A single lysine, long, flexible and positively charged, stands out on the face of this target, a DUF2513 domain-containing protein from Mitsuokella. The chain studied may be one domain of the full protein.

Target sequence: MKLDYDLIREILLITEEHSNGKNHILDSFYQKQISPIPSNATMRTNIEYLRMSGYVQCKLTNKGVYRIVDLTPKGRDYLDNIRSEKVWKKVKEMIRENAGTMSMDIVKNIAVKVAEEIIFSS

That lysine is K32. Around it lie the polar side chains of S28, Q31 and N40, the greasy ones of L26, F29 and I37, and a loop running through I34, S35 and P36. The binder is a nanobody, a single antibody domain that meets its target mainly through three loops, CDR1, CDR2 and CDR3. Its residues are numbered straight along the chain, not by an antibody scheme.

Starting nanobody: QVQLVESGGGLVQPGGSLRLSCVDSRSIFSLYIMNWYRQAPGKERELVAALFTDGSTNYADSVKGRFTISRDNAKNTVYLQMRDLKPEDTAVYYCNLQNIDGTSEGPWGQGTQVTVSS

Computed backbone of the complex, before any changes:
């Protein structure tokens, strides 16, 4: 399954806003706030990717699934670079034909360059 | 203790309409995020519609434009208006209340069966 960078960005934003650092967040809580509502499979795939790649801190539940508790330092760094709507729109324009095939590290590096361009052209 | 009672299900032909209702005599629905879920045989329960306390709504892509969630605070009732029904909509439909902190879901009712068959 290709990465959905918009969905990933929304998950990270919601985590930052909602997390208290100790309670896990239900998949359904993210789903309700994302339009259209993503499927259960889509949520599980992207949360597992974020966990295994080190962007989010998780807790294993009694049902054997990991749920997000908070952002890791790596997750906060990524989010900080793609938070701006102006930056994010430009980043998506730059990667559009390669969407879903680039790592998040590459997307972050593009976002850094986009932010520099915006600052120097204003 | 919250008891949710769903009703309005039934057998309908493709292209038909149904309106589901969910009533709870003990809750003030305007204080909760209100949800409709469905579960087809052999599948996981999936979220199809949400109604937030500010009145905004959200829908699964598979039902958007065909389903409408709404509430009547005077009757303490939440509705799911379903139009242009398809065989894929066949499922048991559940309403559910969620507090706004996202850490727990309320109890589940018995659900109401919707069957769409040609």
């Amino acid at each position: 399954m290709k990465l959905d960078y918009d969905l990933i960005r929304e998950i990270l934003l919601i985590t930052e806003e909602h997390s208290n650092g100790k309670n896990h967040i239900l998949d359904s809580f993210y789903q309700k706030q994302i339009s259209p509502i993503p499927s259960n499979a889509t949520m599980r795939t992207n949360i597992e990717y974020l966990r295994m790649s080190g962007y989010v801190q998780c807790k294993l539940t009694n049902k054997g699934v990991y749920r997000i508790v908070d952002l890791t330092p790596k997750g906060r760094d990524y989010l900080d670079n793609i938070r701006s709507e102006k930056v994010w729109k430009k980043v998506k324009e730059m990667i559009r034909e390669n969407a879903g095939t680039m790592s998040m590290d590459i997307v972050k590096n593009i976002a850094v360059k986009v932010a520099e361009e915006i600052i120097f052209s204003s | 203790q919250v008891q949710l009672v769903e009703s309005g299900g039934g057998l309908v032909q493709p292209g038909g309409s149904l309106r589901l209702s969910c009533v709870d005599s003990r809750s003030i629905f305007s204080l909760y995020i209100m949800n409709w879920y469905r579960q087809a045989p052999g599948k996981e329960r999936e979220l199809v519609a949400a109604l937030f306390t500010d009145g905004s709504t959200n829908y699964a892509d598979s039902v958007k434009g065909r389903f409408t969630i709404s509430r009547d605070n005077a009757k303490n009732t939440v509705y799911l208006q379903m139009r242009d029904l398809k065989p894929e909509d066949t499922a048991v439909y559940y309403c559910n209340l969620q507090n706004i902190d996202g850490t727990s879901e309320g109890p589940w009712g018995q659900g109401t069966q919707v069957t769409v068959s040609s």

In the starting model, I33 and N35 of CDR1, A50 and F52 of CDR2, Q98 of CDR3 and the framework residue L47 all lie against K32. Every structure here, and every verdict on binding, is computed; nothing has been measured. Each round applies one or two mutations to the incumbent, the best design so far, and asks how the result compares.

Problem: The incumbent is the starting nanobody. The round combines N58→W, in CDR2, with S104→A, in CDR3. Is a large aromatic ring at 58, with a trimmed side chain at 104, an improvement?

Solution: The pair is expected to reduce affinity, and the incumbent stays. N58 is a busy residue: its side chain hydrogen-bonds to the backbone of K32 and I34 and to S35, and it also lies against S35 and I37. S104 only grazes L26. With both mutations, the model no longer settles on a trustworthy binding pose. Tryptophan is much bulkier than asparagine, which probably makes N58's place hard to fill, but the round cannot separate the two changes.

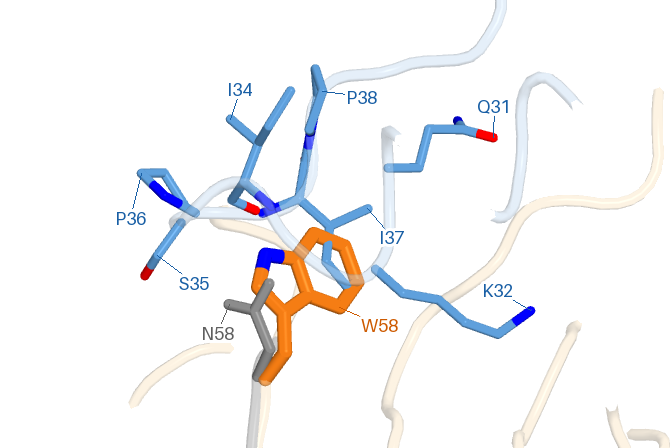
N58→W laid onto the earlier design's pose, near target residues Q31, K32, I34, S35, P36, I37 and P38; the old side chain is gray, the new one orange and the target's residues blue. Only one of the repeated predictions is pictured each time, with dashes for its possible hydrogen bonds; the text counts only contacts that most of the models share.

Problem: E105 sits in CDR3. E105→Q keeps nearly the same size and shape but removes the negative charge. Does the charge matter?

Solution: The mutant scores below the incumbent, which is kept. E105 hydrogen-bonds to S28 of the target, while for Q105 no reliable pose emerges. Since the two side chains are so alike in size, the lost charge is the likeliest cause, though without a pose this remains an inference.

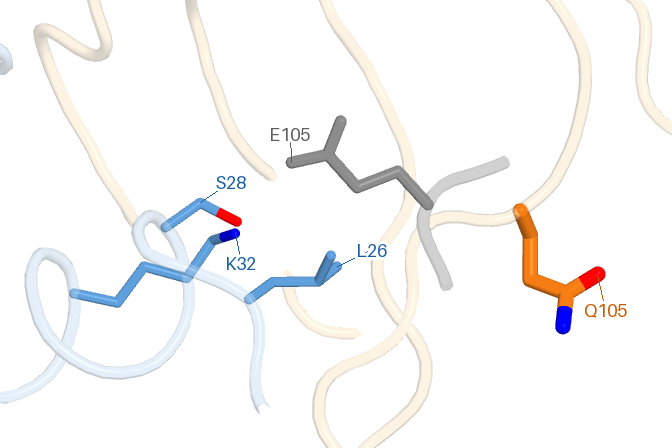
E105→Q laid onto the earlier design's pose, with target residues L26, S28 and K32.

Problem: Y59, near the end of CDR2, becomes an acid: Y59→D. Can this position take a small charged side chain in place of a large aromatic one?

Solution: This is expected to hurt, so the incumbent is unchanged. Y59 pairs with I37 of the target, backbone to backbone. Although any amino acid has a backbone, D59 yields no dependable pose. A plausible reason is that a charged side chain is poorly suited to a place beside greasy I37.

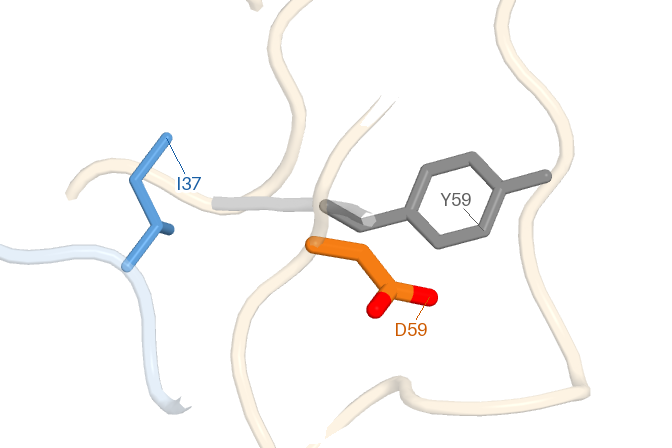
Y59→D beside target residue I37.

Problem: Two loops change together: I33→T in CDR1 and E105→A in CDR3. Both new side chains are smaller. How does the pair compare?

Solution: It scores below the incumbent and is dropped. I33 rests on K32 and E105 hydrogen-bonds to S28; after the change, neither new residue can be placed with confidence. Alanine has no polar group with which to replace the bond to S28, which may be part of the loss. The share due to I33→T is unknown.

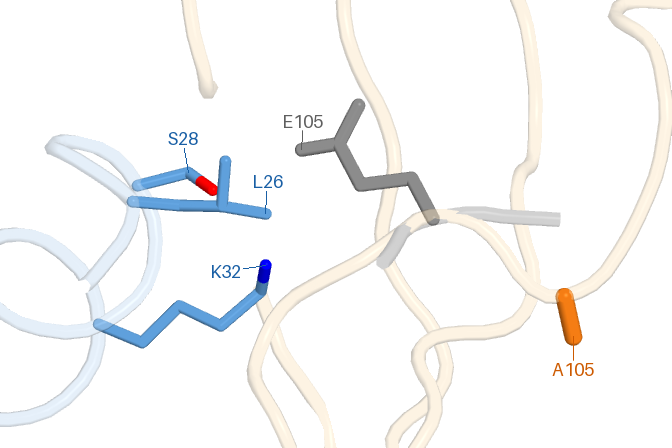
E105→A laid onto the earlier design's pose, with target residues L26, S28 and K32.

Problem: Position 58 is tested alone with N58→M, which swaps a polar side chain for a longer, greasy one. Would methionine do better there?

Solution: Affinity is expected to fall, and the incumbent stands. The asparagine's hydrogen bonds to the K32 and I34 backbone and to S35 are at stake, and the methionine variant gives no convincing pose. Methionine's side chain is a poor hydrogen-bonding partner, so it probably cannot make up for what asparagine provides. This time no second mutation clouds the result.

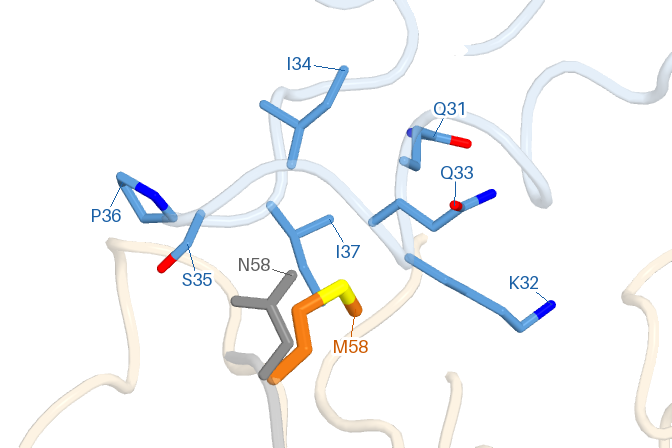
N58→M laid onto the earlier design's pose, with target residues Q31, K32, Q33, I34, S35, P36 and I37.

Problem: Q98 lies in CDR3. Q98→E barely alters its size but gives it a negative charge. What follows?

Solution: The mutation is expected to enhance affinity, and the design carrying E98 becomes the incumbent. Q98 already hydrogen-bonds to K32 and rests on it. E98 forms a salt bridge with that lysine, hydrogen-bonds to S28 and lies against L26 and F29. There are costs: N35 loses its contact with K32, and E105 its bond to S28. The natural inference is that opposite charges make glutamate a better partner for lysine than neutral glutamine.

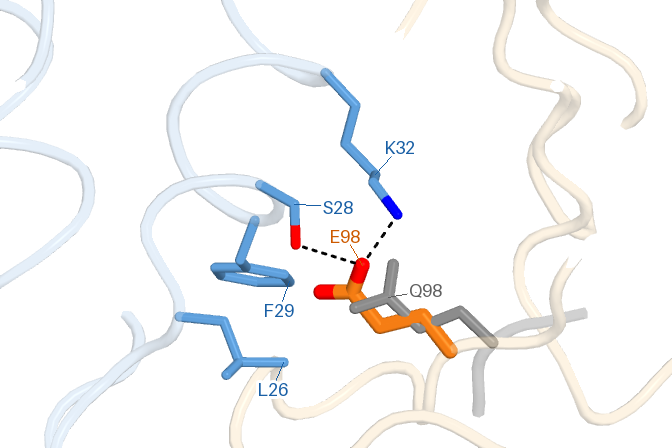
Q98→E, with target residues L26, S28, F29 and K32.

Problem: On the E98 background, N58→A cuts the CDR2 asparagine back to a stub. Is the full side chain needed?

Solution: The trimmed version scores below the incumbent, so N58 remains. Here the pose survives, which makes the comparison clearer. A58 still touches K32 and I37, but the hydrogen bonds to the K32 and I34 backbone and to S35 are gone, and L47 loses its contact with Q31. Alanine's side chain cannot hydrogen-bond, and that probably accounts for the drop.

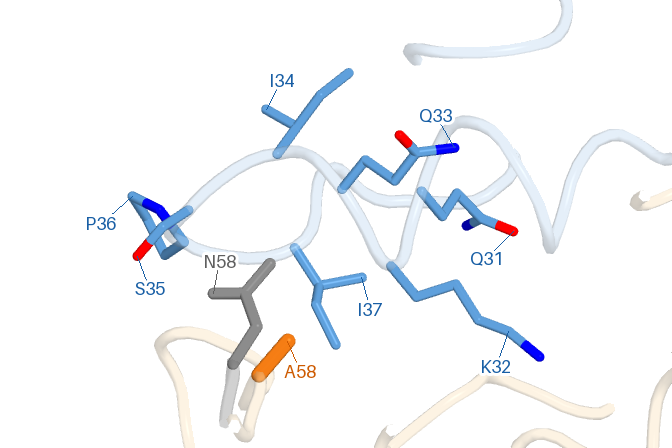
N58→A, with target residues Q31, K32, Q33, I34, S35, P36 and I37.

Problem: Two CDR2 aromatics change at once: F52→N and Y59→F. The first swaps a ring for a small polar group, while the second only removes a hydroxyl. Where does the pair land?

Solution: It comes out level with the incumbent, which is not replaced. F52 lies against K32 and Q33, whereas N52 merely brushes K32. F59 keeps the backbone pairing with I37 that Y59 has, as might be expected when the side chain changes so little. Either both mutations matter little or their effects cancel; the round cannot tell.

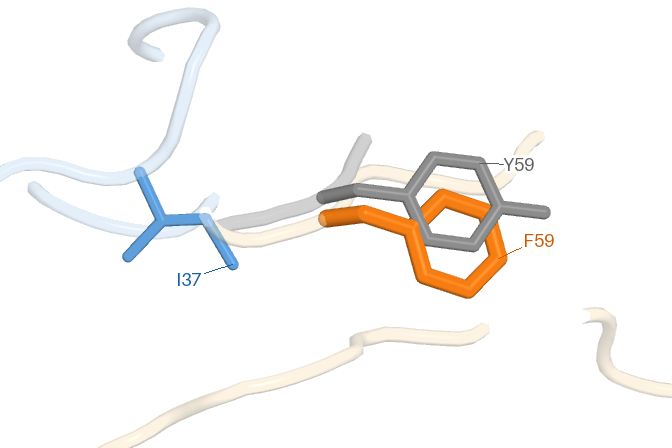
Y59→F beside target residue I37.

Problem: I33→D places an acid in CDR1, while Y59→I puts a branched, greasy side chain in CDR2. How does the combination fare?

Solution: It scores above the incumbent and takes its place. I33 simply rests on K32; D33 does so too and adds a salt bridge. At 59 the contact thins, since I59 only skims I37 and the backbone pairing is lost. Elsewhere, E98 gains contact with S28 and E105 with L26. The new charge pairing at K32 is the likeliest source of the gain, but the two mutations arrive together and the credit is not yet divided.

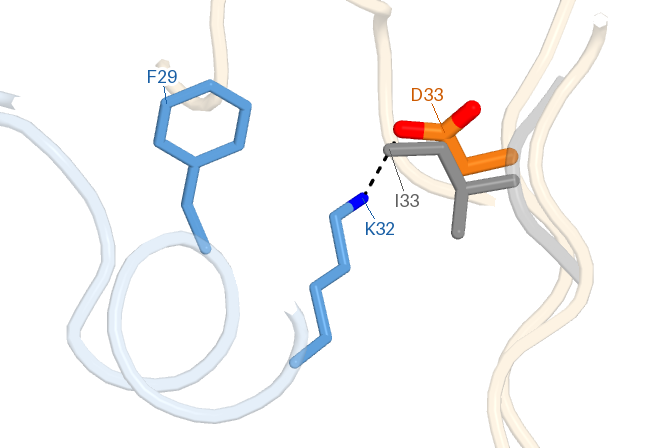
I33→D, with target residues F29 and K32.

Problem: S56→R in CDR2 and S104→E in CDR3 replace two small polar residues with long charged ones of opposite sign. What do they do together?

Solution: The pair is expected to help, and both mutations are carried forward. The contacts do not show why. R56, like S56, has no lasting contact with the target, and E104, like S104, scarcely reaches L26. Two contacts even disappear, D61 with P36 and E98's packing against S28. The gain belongs to the pair and remains unexplained.

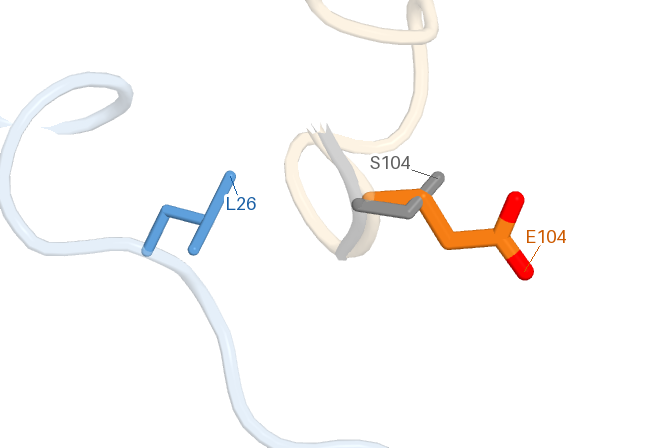
S104→E near target residue L26.

Problem: Two neighbors in CDR3 change: G102→A adds a methyl group, and E104→Q removes a charge. Is this better than the new incumbent?

Solution: The double mutant is expected to reduce affinity and is set aside. Its contacts look richer, if anything. A102 keeps G102's backbone pairing with L26 and adds contact with F29, Q104 still just grazes L26, and N58, I59 and D61 gain contacts with S35, I37 and P36. A fuller list of contacts does not guarantee a better prediction, and this one leaves the drop unexplained.

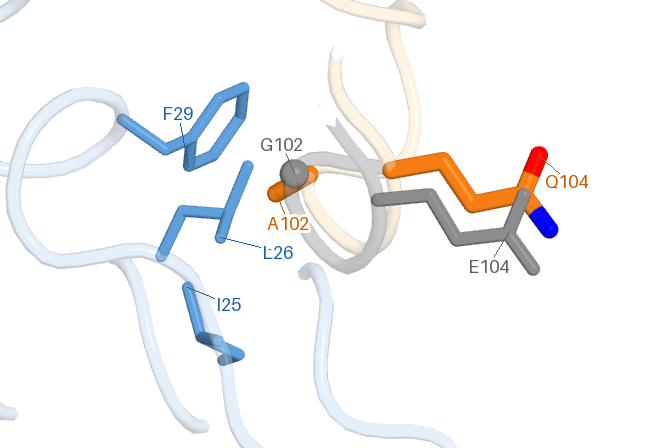
G102→A and E104→Q, with target residues I25, L26 and F29.

Problem: F52→L trades a ring for a smaller greasy side chain in CDR2, and G102→D puts an acid in CDR3. Does the pair gain or lose?

Solution: Neither: it ranks about even with the incumbent, which stays. L52 holds on to K32 but lets go of Q33. D102 loses the backbone pairing with L26 and hardly touches it. N58 gains contact with I34 and S35 but loses its hydrogen bond to the I34 backbone; E44 moves against N40; Y37 leaves S28 and E98 leaves L26. These gains and losses may offset one another.

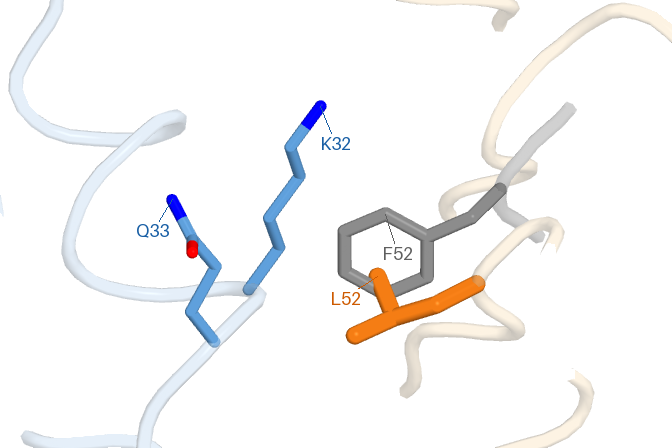
F52→L, with target residues K32 and Q33.

Problem: T103 is a CDR3 residue. T103→F makes it much larger and aromatic. Is the extra reach worthwhile?

Solution: The mutant scores below the incumbent and is rejected. T103 touches N23, while F103 spreads over N20, N23 and I25. N58 regains its hydrogen bond to S35 and E44 meets N40, yet E98 gives up F29. Two of the ring's three partners are polar asparagines, which probably offer a greasy side chain little reward.

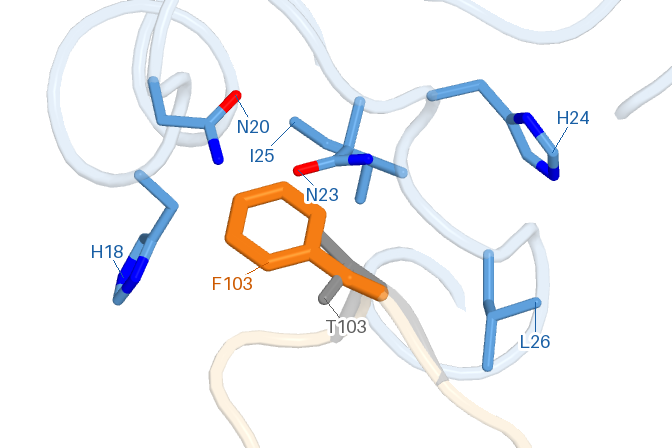
T103→F, with target residues H18, N20, N23, H24, I25 and L26.

Problem: G102→F gives the CDR3 glycine, which has no side chain, a large aromatic one. Does it pay?

Solution: This is expected to hurt, and G102 is retained. The backbone pairing with L26 survives, and F102 also lies against F29. N58 and I59 even gain contacts, with S35 and I37. Nothing in the contacts accounts for the lower rank; the added bulk may carry a cost they do not reveal.

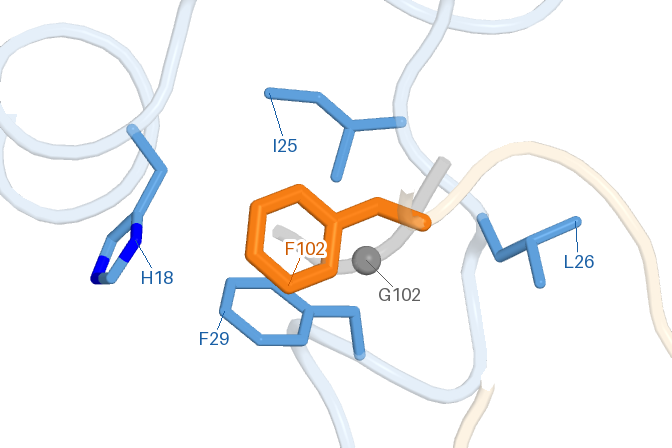
G102→F, with target residues H18, I25, L26 and F29.

Problem: N35→D, in CDR1, adds a negative charge close to K32. The incumbent already has D33 and E98 there. Is a third acid useful?

Solution: No, the prediction goes down and N35 stays. N35 only skims S28 and K32, whereas D35 forms a salt bridge with K32. N58 also picks up S35, and E44 picks up N40. A reasonable inference is that one lysine has little to offer a third acid, while the crowded negative charges repel one another.

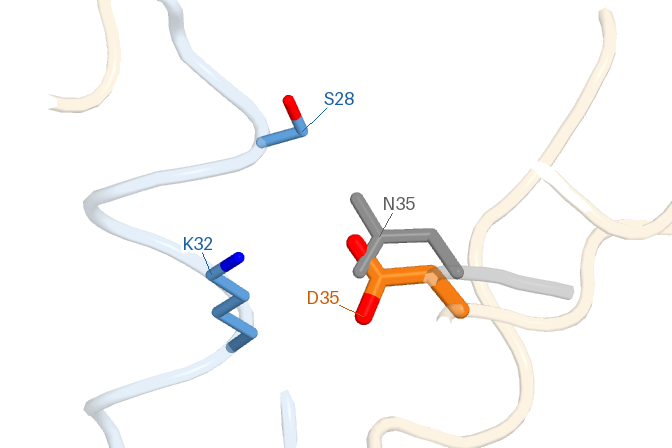
N35→D, with target residues S28 and K32.

Problem: F52→H, in CDR2, is paired with G102→A, in CDR3. Can a polar ring at 52 improve the design in this company?

Solution: The pair scores below the incumbent and goes no further. H52 remains on K32 and its side chain hydrogen-bonds to that residue's backbone, but contact with Q33 is lost. A102 barely meets L26, without the backbone pairing. E98 loses L26 and its bond to S28, and D33 loses its packing on K32. The weakened acid contacts may explain the drop, though not which mutation causes it.

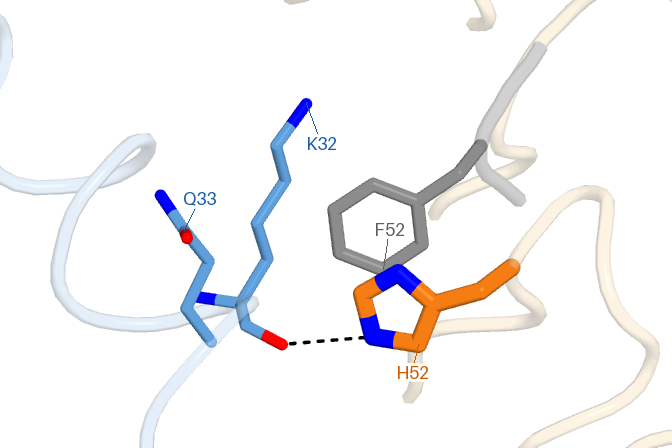
F52→H, with target residues K32 and Q33.

Problem: F52→T shortens the CDR2 side chain, and T103→N alters a polar one in CDR3. How do they rank together?

Solution: Lower than the incumbent, with affinity expected to suffer. T52 has no lasting contact, so K32 and Q33 lose a neighbor, probably because threonine is too small to fill the ring's place. N103 still touches N23. N58 and D61 gain contacts, but Y37 leaves S28 and E105 leaves L26. The loss at 52 is a candidate cause, not a proven one: F52→N also gave up most of its contact, in a pair that ranked level.

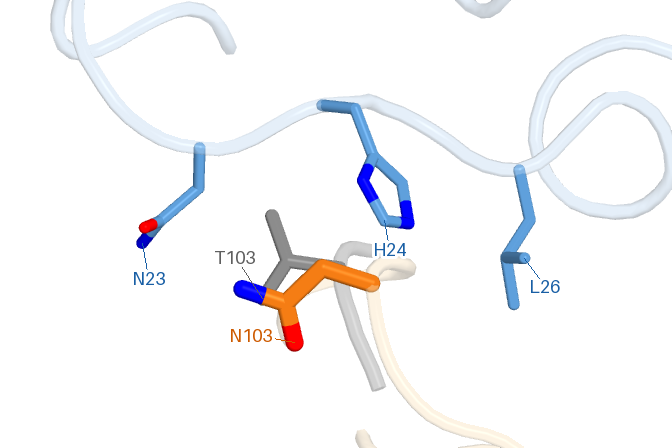
T103→N, with target residues N23, H24 and L26.

Problem: D33→I returns the CDR1 position to its original isoleucine and leaves everything else in the incumbent alone. What does the acid contribute?

Solution: Reverting it is expected to reduce affinity, so D33 stays. I33 lies against F29 and K32 but has no charge, and the salt bridge is lost. N35 gains a hydrogen bond to K32 without rescuing the rank. Y37 and E105 also lose their contacts with S28 and L26. With position 33 isolated, the evidence favors the acid here, probably for its charge.

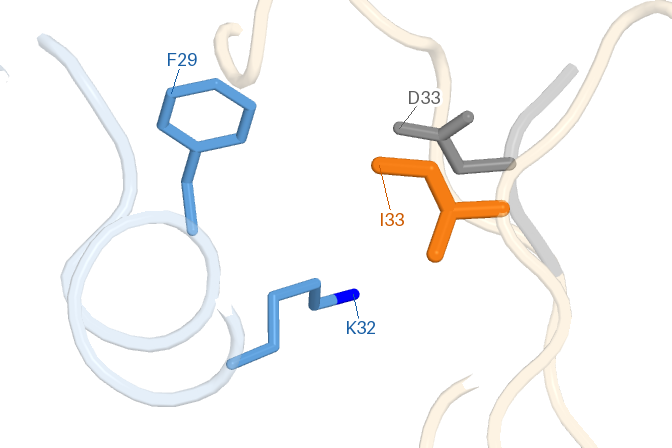
D33→I, with target residues F29 and K32.

Problem: G102→A now stands alone in CDR3. Can the glycine take even one methyl group?

Solution: The mutant scores below the incumbent, and glycine is kept. The backbone pairing with L26 gives way to a glancing touch, and E98 loses both L26 and its hydrogen bond to S28. N58 and E44 gain contacts with S35 and N40, evidently too little to compensate. The methyl group perhaps disturbs how this stretch of CDR3 settles.

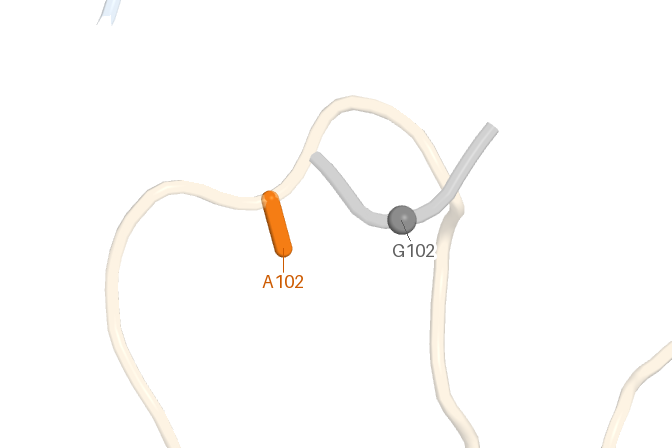
G102→A, with the old binder laid onto the new pose; no target residue is close enough to be drawn.

The best design is therefore the incumbent that carries I33→D, S56→R, Y59→I, Q98→E and S104→E. It ranks far above the starting nanobody, and its predicted interface is a confident one.

Final nanobody: QVQLVESGGGLVQPGGSLRLSCVDSRSIFSLYDMNWYRQAPGKERELVAALFTDGRTNIADSVKGRFTISRDNAKNTVYLQMRDLKPEDTAVYYCNLENIDGTEEGPWGQGTQVTVSS

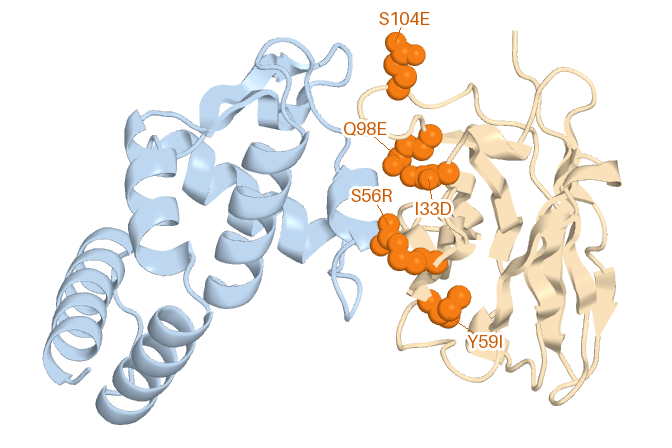
The whole final complex, with the target in pale blue, the binder in pale orange and the side chains that differ from the start as orange spheres.

What the predictions favor, above all, is negative charge around K32, in the right places and amount. Glutamate at 98 and aspartate at 33 both form salt bridges with it, and each is supported by a single-mutation comparison. A further acid at 35 is expected to hurt, so N35 is best left alone. E105 also merits keeping: its neutral look-alike, glutamine, ranks lower.

Position 58 needs asparagine, whose side chain reaches the target's backbone at K32 and I34. Alanine and methionine each rank lower alone, and tryptophan does so in a pair. At 102, glycine is favored, since alanine and phenylalanine both lose out alone; aspartate ranks level, but only alongside F52→L. Threonine suits 103 better than phenylalanine, while asparagine is tested there only in a losing pair.

Other positions keep their doubt. At 59, aspartate is to be avoided, phenylalanine appears in a neutral pair and isoleucine in a winning one. At 52, the original phenylalanine covers K32 and Q33; leucine and asparagine occur in level pairs, histidine and threonine in losing ones, so no rule is firm. Arginine at 56 and glutamate at 104 are favored together, for reasons the contacts do not show. L47 and A50, which lie against K32, and E44 and R45, which hydrogen-bond to N40, are never varied, so keeping them is the cautious choice.